The target was a bacterial fumarylacetoacetate hydrolase.

Target sequence: MQLIRFEKSGKIFNGKVDGDEIEVIEGDIFKGEIEPNNQFFHLAEVDILPPVQPSSMLALAKNYGSHLQGDAPPKQPEPFYKTLSSLTGHLDDIVIPRDSKKVDAESELVVVMGRLAKNVKLEEAFDYVLGYTCGNDVSARDWQKDDKSWWRAKSSDTFSPIGPFLTMGIDPENLDITGRINGNIVQSCNTSEMIWSIPKTIEFITKYVTLFPGDCIFTGTSGTAGQIRPGDLVEVEIEKVGLLKNRCV

Starting minibinder sequence: NHRYRRLRRRFFIYKAYGLKYPFIGFLDYRFGFSEEDGEEIYDDLENHRFTEDDYERFLERRR

Predicted structure:
């Protein structure tokens, strides 16, 4: 099942996607209330928004072996924040800061929390997940290296694209991830290659911080990320989840 | 056209979090609008009074 948030004529809707058609839904999706109202739109006639409105977004550092580049694997999940003003959606611009020397795209599976989560046990972790979406953990590498914290390196405006849909009812543990720049594959991996699993990540994070319905976890990226520049088209494709596209400016 | 729609989508994203002044800053950063013009645009968007024609007029005022 794929859910969407979208805008049409100044009004915000939730919908259920079937091919190129959207049926408008009512109710609170975090309570399992998915109530079709017999109103329909074509996907091409709406403005797609981020599929959820998180109160926080976290991302994992070094969660794929191919991304370690000779470093030892982390002894535990290594989360960091991407702050809310960085959130953007499918088909929006990624704005390349003029004073950064190197901005990379990072193709990542995003976990969307469905419930308030604190002290979640490993064996219960998937019960707290609503679904998944595509994400791009946009990263300014020069700022990441030079700054003591990754604040602007990871959280500059537009650095957290997610979307286009919230995909529910899938197994996330064996999905192909393909990252493209201008149609050329720059990242190719599978979610089975994660060092720290989704359940372990949720257990670890919720030991220390509370996660709320709609909160996002970017689960890490593989290999050497590809640099993005003004004019580039960036794509994150995840098997069964979707295809996120953004133009760089 | 597309830039106007992108501006509107950004407004709805930021409005959901009460991020008025970050939106005005983004208008300067992305579109080159002054703080004064950005405040007008935000108020017009909030009151459902910001059309594509209005957007084009603000672009022409931009310095």
């Amino acid at each position: 099942m794929q859910l969407i948030r979208f805008e049409k004529s100044g009004k915000i809707f939730n919908g259920k996607v079937d091919g190129d058609e959207i049926e408008v839904i009512e109710g609170d999706i975090f309570k399992g209330e998915i109530e079709p109202n017999n109103q329909f739109f074509h996907l091409a006639e709406v403005d797609i928004l981020p599929p959820v409105q998180p109160s926080s977004m976290l991302a994992l550092a070094k969660n794929y072996g191919s991304h370690l580049q000779g470093d030892a694997p982390p002894k535990q999940p290594e989360p960091f924040y991407k702050t809310l003003s960085s959130l953007t959606g499918h088909l929006d611009d990624i704005v390349i800061p003029r004073d950064s020397k190197k901005v990379d795209a990072e193709s990542e599976l995003v976990v969307v929390m469905g419930r308030l989560a604190k002290n979640v046990k490993l064996e219960e972790a998937f019960d707290y997940v609503l679904g998944y979406t595509c994400g791009n953990d946009v990263s300014a590498r020069d700022w990441q290296k030079d700054d003591k914290s990754w604040w602007r390196a990871k959280s500059s405006d537009t650095f957290s694209p997610i979307g286009p849909f919230l995909t529910m009812g899938i197994d996330p543990e064996n999905l192909d991830i393909t990252g493209r720049i201008n149609g050329n594959i720059v990242q190719s991996c599978n979610t089975s290659e994660m060092i720290w699993s989704i359940p372990k990540t949720i257990e670890f994070i919720t030991k220390y911080v509370t996660l709320f319905p709609g909160d996002c976890i970017f689960t890490g990226t593989s290999g050497t990320a590809g640099q993005i520049r003004p004019g580039d088209l960036v794509e994150v494709e995840i098997e069964k989840v979707g295809l996120l596209k953004n133009r760089c400016v | 056209n597309h830039r106007y729609r992108r501006l509107r989508r950004r407004f709805f994203i930021y409005k959901a979090y009460g991020l008025k002044y970050p939106f005005i800053g983004f208008l300067d950063y992305r579109f080159g609008f002054s703080e004064e013009d950005g405040e007008e645009i935000y108020d017009d968007l909030e009151n459902h009074r910001f059309t594509e024609d209005d957007y084009e007029r603000f672009l022409e005022r931009r310095r």

All structures and outcomes described here are computed predictions, and none has been tested in an experiment.

## Variant 1: Arg6Asn

Arg6, in the binder's first helix, lay against the target's Asp93 and formed a salt bridge with it. Replacing it with asparagine gave a far better predicted binder, which became the incumbent.

Asn6 still touched Asp93 but now hydrogen-bonded to its backbone. The binder's His2 also gained a hydrogen bond and packing with that aspartate, and its Ala16 met the target's Gln53. The shorter side chain probably let the helix settle closer, outweighing the lost salt bridge.

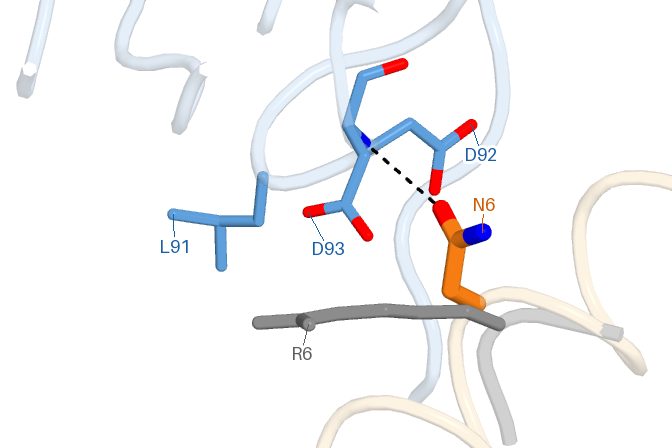
Arg6Asn beside the target's Leu91, Asp92 and Asp93, with the old side chain gray, the new one orange and target residues blue. The close-ups each come from a single predicted structure, whose polar contacts are dashed; the text follows the consensus of the predictions, so the two can differ.

## Variant 2: Ile13Phe

Ile13, further along the first helix, rested on the target's Pro50 and Leu87. Substituting phenylalanine caused a large predicted loss.

The variant could not be placed reliably on the target, so its contacts were unknown. Both residues are hydrophobic, which suggested that the ring was too large or the wrong shape for the space.

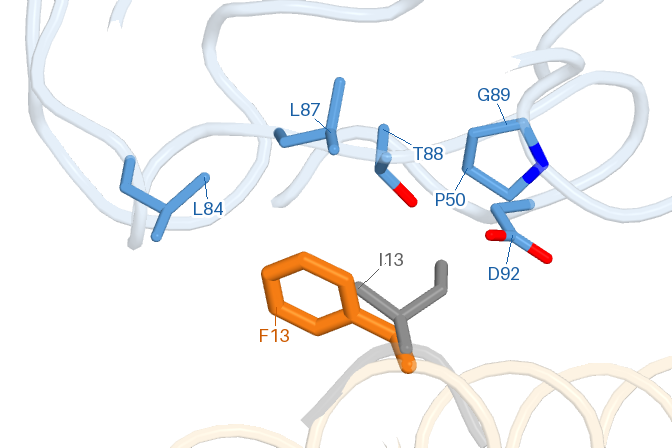
Ile13Phe among target residues including Pro50, Leu84 and Leu87.

## Variant 3: Arg8Leu

Leucine replaced the first helix's Arg8, which had formed a salt bridge with the target's Glu7. The result was a poorer predicted binder than the incumbent.

Leu8 made no consistent contact with the target. Leucine suits a helix but cannot pair with a carboxylate, so the missing salt bridge was the likely cost.

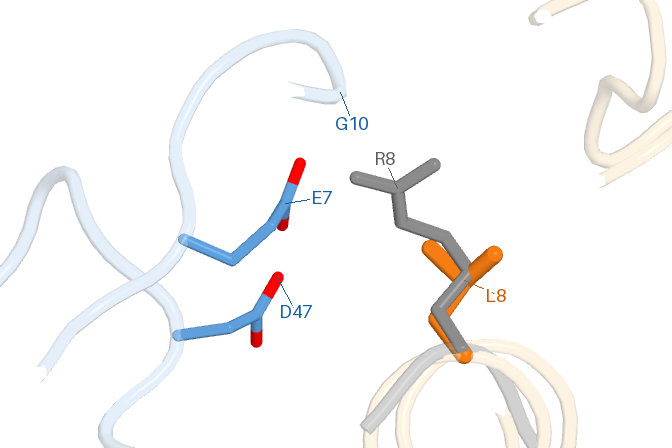
Arg8Leu near the target's Glu7, Gly10 and Asp47.

## Variant 4: Ile13His

The binder's Ile13, seated against the target's Pro50 and Leu87, was changed to histidine. This variant was a far poorer predicted binder.

No dependable bound structure emerged. Histidine is both ring-shaped and polar, so it may have fitted badly while also burying nitrogen atoms without hydrogen-bond partners.

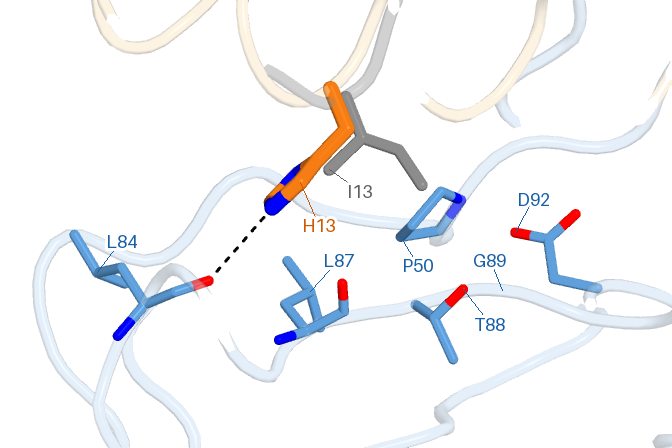
Ile13His with the target's Pro50, Leu87, Thr88 and their neighbours.

## Variant 5: Ile13Asn and Tyr14Arg

Two adjacent binder residues changed together: Ile13, which touched the target's Pro50 and Leu87, became asparagine, and Tyr14, which hydrogen-bonded to the target's Ser85 backbone, became arginine. The predicted loss was large.

The binder's position was left uncertain, and neither substitution could be blamed alone. Putting a polar amide on a nonpolar patch was one plausible cause, and disturbing the Ser85 bond was another.

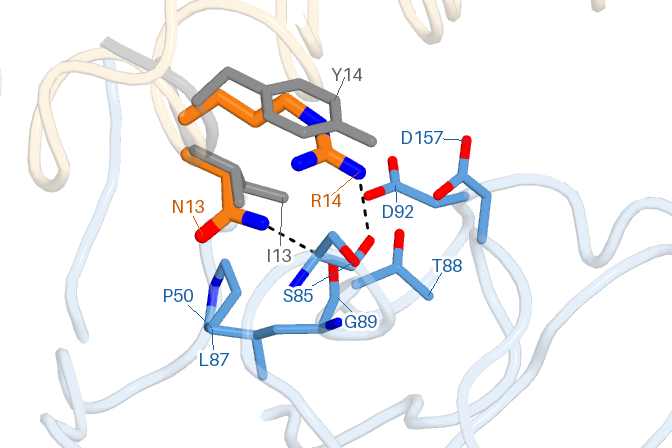
Ile13Asn and Tyr14Arg near target residues including Pro50, Ser85 and Leu87.

## Variant 6: His2Phe and Tyr17Trp

Phenylalanine replaced the binder's His2, which had touched and hydrogen-bonded to the target's Asp93. Tryptophan replaced its Tyr17, which had nestled among the target's Gln53, Pro54, Leu84 and Leu87 and bonded to the Pro54 backbone. Together they gave a far poorer predicted binder.

There was no trustworthy complex to inspect. Phenylalanine lacks histidine's polar nitrogens, and tryptophan is bulkier than tyrosine and has no hydroxyl, so either could have been responsible.

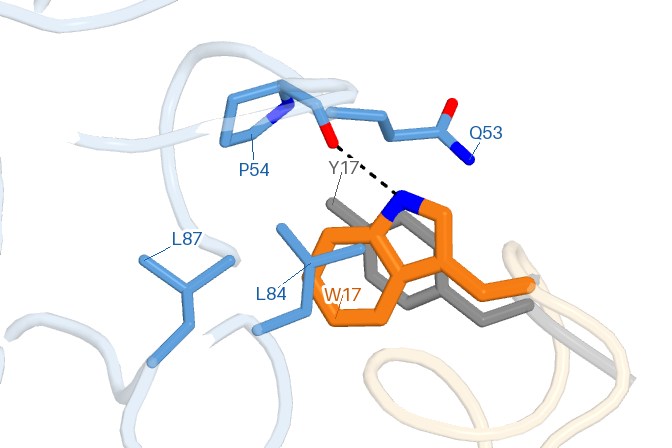
Tyr17Trp beside the target's Gln53, Pro54, Leu84 and Leu87.

## Variant 7: Arg10Gln and His48Asn

Arg10, in the first helix, hydrogen-bonded to the target's Thr88 and to the backbones of its Ser85 and Leu87. His48, in a binder loop, touched the target's Gly10. Changing them to glutamine and asparagine, respectively, produced a predicted gain, and both were carried forward in the new incumbent.

Gln10 kept the bonds to Leu87 and Thr88, while Asn48 bonded to the target's Ser9 backbone. The binder's Asn6, Tyr29 and Arg30 gained packing with the target's Asp92, Asp157 and Val95, respectively, while its Phe26 lost touch with Val95 and Asp157. A neutral amide seemed sufficient at position 10, but the gain could not be assigned to either substitution.

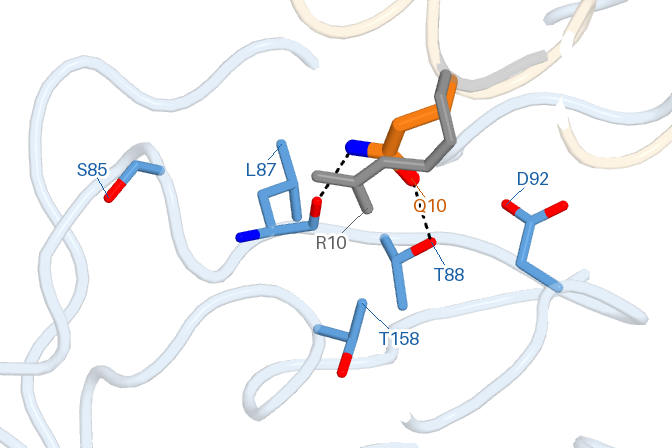
Arg10Gln with target residues including Ser85, Leu87 and Thr88.

## Variant 8: His2Tyr and Asn6Tyr

Tyrosines replaced the binder's His2, which hydrogen-bonded to the target's Asp93, and its Asn6, which lay against the target's Asp92 and Asp93 and bonded to the latter's backbone. A large predicted loss followed.

The modelling settled on no reliable arrangement. Two bulky rings may have crowded this end of the helix away from the target, although their effects were not separated.

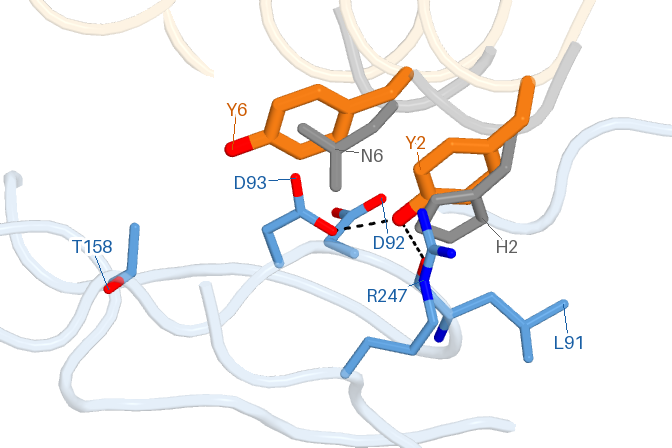
His2Tyr and Asn6Tyr near target residues including Asp92, Asp93 and Arg247.

## Variant 9: Asn6Phe

Here the binder's Asn6 alone was changed, to phenylalanine. It had touched the target's Asp92 and Asp93 and bonded to the Asp93 backbone. The variant was a far poorer predicted binder.

Phe6 touched both aspartates but made no hydrogen bond. Further along, the binder's Gln10 lost its bond to the target's Leu87, and its Tyr14 lost both bonding and packing with the target's Ser85. The ring probably acted as a wedge, disturbing contacts one and two helical turns away.

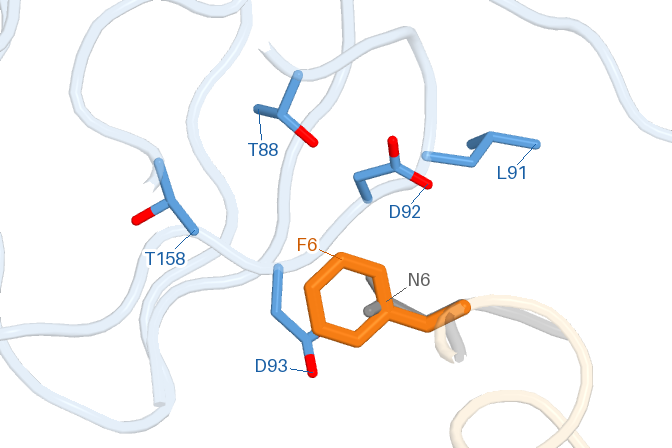
Asn6Phe beside target residues including Thr88, Asp92 and Asp93.

## Variant 10: Phe12Lys

Phe12, in the first helix, covered the target's Glu7, Gly10, Ile12 and Leu49. Exchanging it for lysine led to a predicted loss.

Lys12 formed a salt bridge with Glu7 and still touched Leu49, but no longer reached Gly10 or Ile12. The binder's Asn6 gained a bond to the target's Asp92, while its Arg9 and Asn48 lost contact with the target's Leu91 and Ser9, respectively. A new charge pair apparently could not replace the ring's broad nonpolar face.

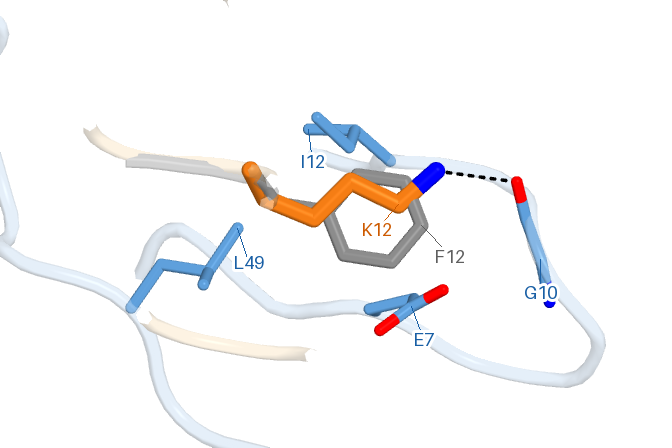
Phe12Lys against the target's Glu7, Gly10, Ile12 and Leu49.

## Variant 11: Arg3Glu

Arg3, near the start of the first helix, had no persistent contact with the target. Reversing its charge with glutamate gave a better predicted binder, which took over as the incumbent.

Glu3 formed a salt bridge with the target's Arg247. The likely explanation was that a positive side chain, idle or mildly repelled near this arginine, had given way to one that was attracted to it.

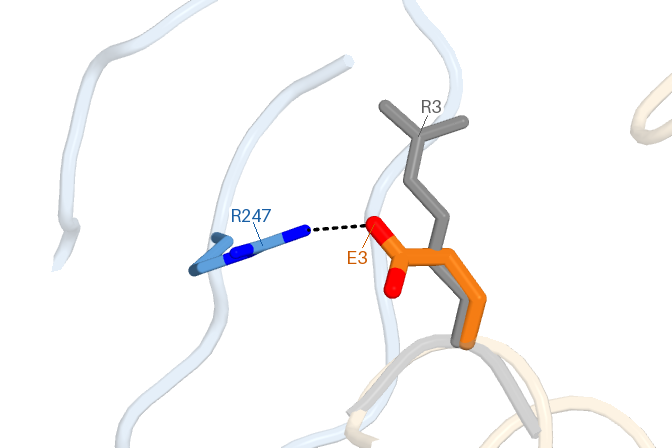
Arg3Glu and the target's Arg247.

## Variant 12: Asn6Phe alongside Glu3

With Glu3 in place, phenylalanine was again substituted for the binder's Asn6, which now touched and hydrogen-bonded to both the target's Asp92 and Asp93. The outcome was a predicted loss, though a less severe one than before.

Phe6 kept the packing but neither bond. The binder's Gln10 and Tyr14 again lost their bonds to the target backbone, and its His2 no longer leaned on Asp93. New contacts from the binder's Phe26 to the target's Asp157 and Thr158 may have softened the loss, but the ring still seemed to displace the helix.

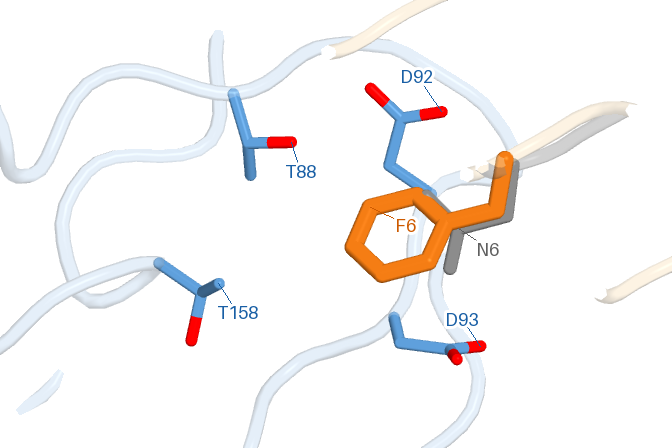
Asn6Phe with the target's Thr88, Asp92, Asp93 and Thr158.

## Variant 13: Arg9Glu and Ile13Lys

The binder's Arg9 formed salt bridges with the target's Asp47 and Asp92, lay along Leu49 and bonded to the Leu91 backbone. The binder's Ile13 touched the target's Pro50, Leu87 and Thr88. With glutamate at 9 and lysine at 13, the variant was a far poorer predicted binder.

Its placement was too uncertain to read contacts from. Glutamate would have faced two acidic residues and lysine would have brought charge onto a nonpolar patch, so both may have contributed.

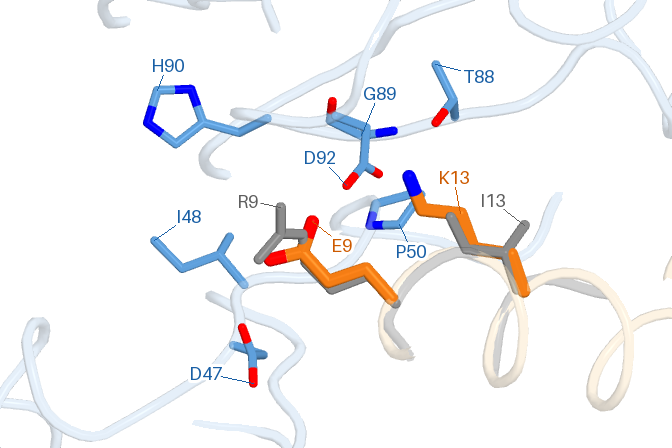
Arg9Glu and Ile13Lys, laid onto the earlier design's pose, near target residues including Asp47, Pro50 and Asp92.

## Variant 14: Glu3Asp

The binder's Glu3, paired with the target's Arg247, was shortened to aspartate. Predicted binding was essentially unchanged, and the incumbent kept Glu3.

Asp3 preserved the salt bridge, though it sat near the like charge of the target's Asp93. Negative charge seemed to matter more here than side-chain length.

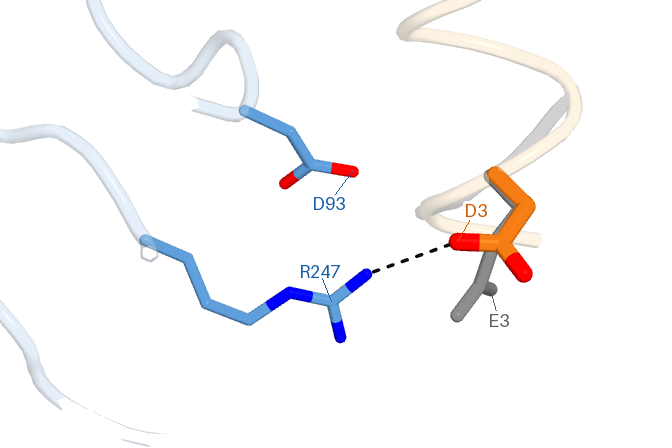
Glu3Asp near the target's Asp93 and Arg247.

## Variant 15: Arg30Glu

Arg30, in the binder's second helix, formed a salt bridge with the target's Asp93 and touched Val249, but also lay near the target's positive Arg247. Switching it to glutamate brought a predicted loss.

Glu30 lay against the target's Val95 and Asp93, placing two negative charges together. Contacts shifted elsewhere too: the binder's Gln10, for example, traded its bond to the target's Leu87 for one to Asp92. Pairing with Asp93 was probably worth more than escaping the repulsion from Arg247.

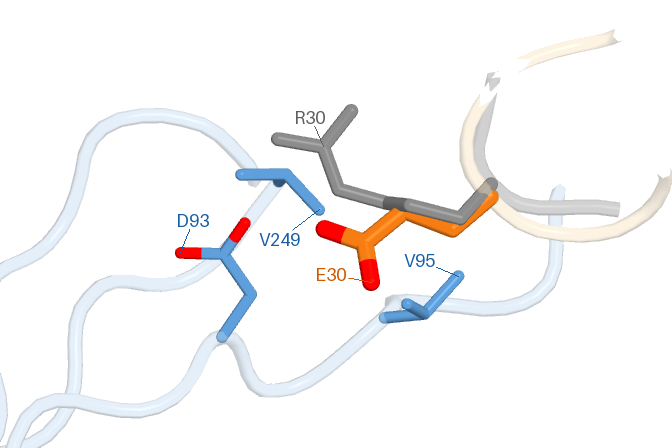
Arg30Glu beside the target's Asp93, Val95 and Val249.

## Variant 16: Arg30Ile

Isoleucine replaced the same binder arginine, which had paired with the target's Asp93, touched Val249 and neighboured Arg247. This variant was a poorer predicted binder.

Ile30 touched only the target's Val95. Since neutral and acidic replacements both fell short, the missing salt bridge was the simplest shared explanation.

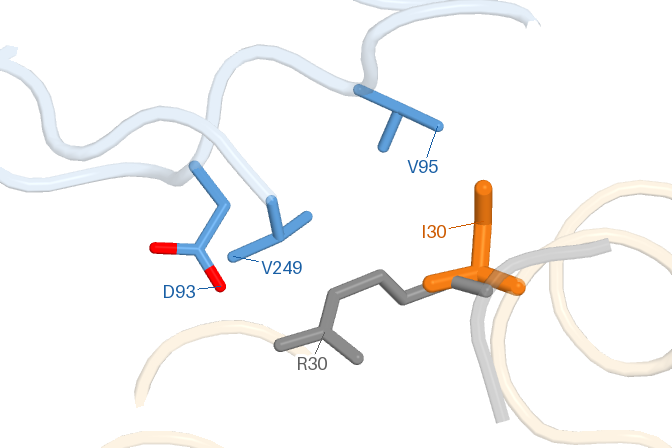
Arg30Ile with the target's Asp93, Val95 and Val249.

## The final design and what the predictions favored

The best design was variant 11, a far better predicted binder than the start, with a confidently modelled interface. It carried Arg3Glu, Arg6Asn, Arg10Gln and His48Asn.

Final sequence: NHEYRNLRRQFFIYKAYGLKYPFIGFLDYRFGFSEEDGEEIYDDLENNRFTEDDYERFLERRR

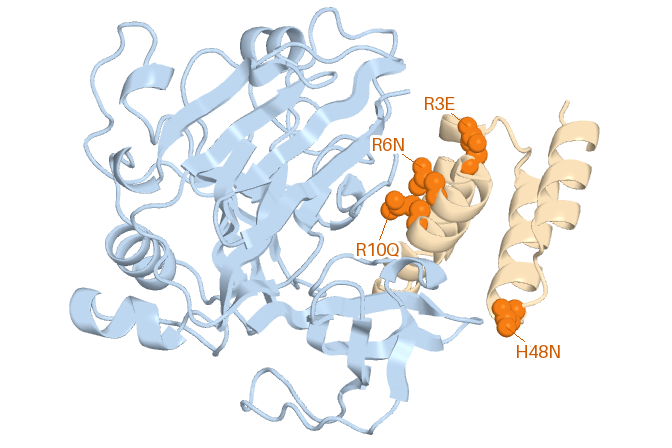
The final complex, with the target pale blue, the binder pale orange and the side chains that differ from the start as orange spheres.

The predictions favored an interface carried mainly by the binder's first helix, with a nonpolar centre of Phe12, Ile13 and Tyr17. Position 12 preferred an aromatic ring to lysine, and position 13 preferred compact isoleucine to either ring tried. Around them, the amides Asn6 and Gln10 hydrogen-bonded to the target's backbone, as did Tyr14 and Tyr17, while His2 bonded to the target's Asp93 and Arg247. Binder positions 2, 9, 10, 14, 17 and 48 were changed only in pairs, so their individual preferences remained less certain.

The favored charges complemented their local partners: an acid at binder position 3 for the target's Arg247, and arginines at 8 for Glu7, at 9 for Asp47 and Asp92, and at 30 for Asp93. The binder's Arg5, never varied, also paired with Asp47. The changes to avoid, by these predictions, were bulky side chains at position 6, rings and probably polar groups at 13, and removal of the arginines that paired with the target's acids from positions 8 and 30.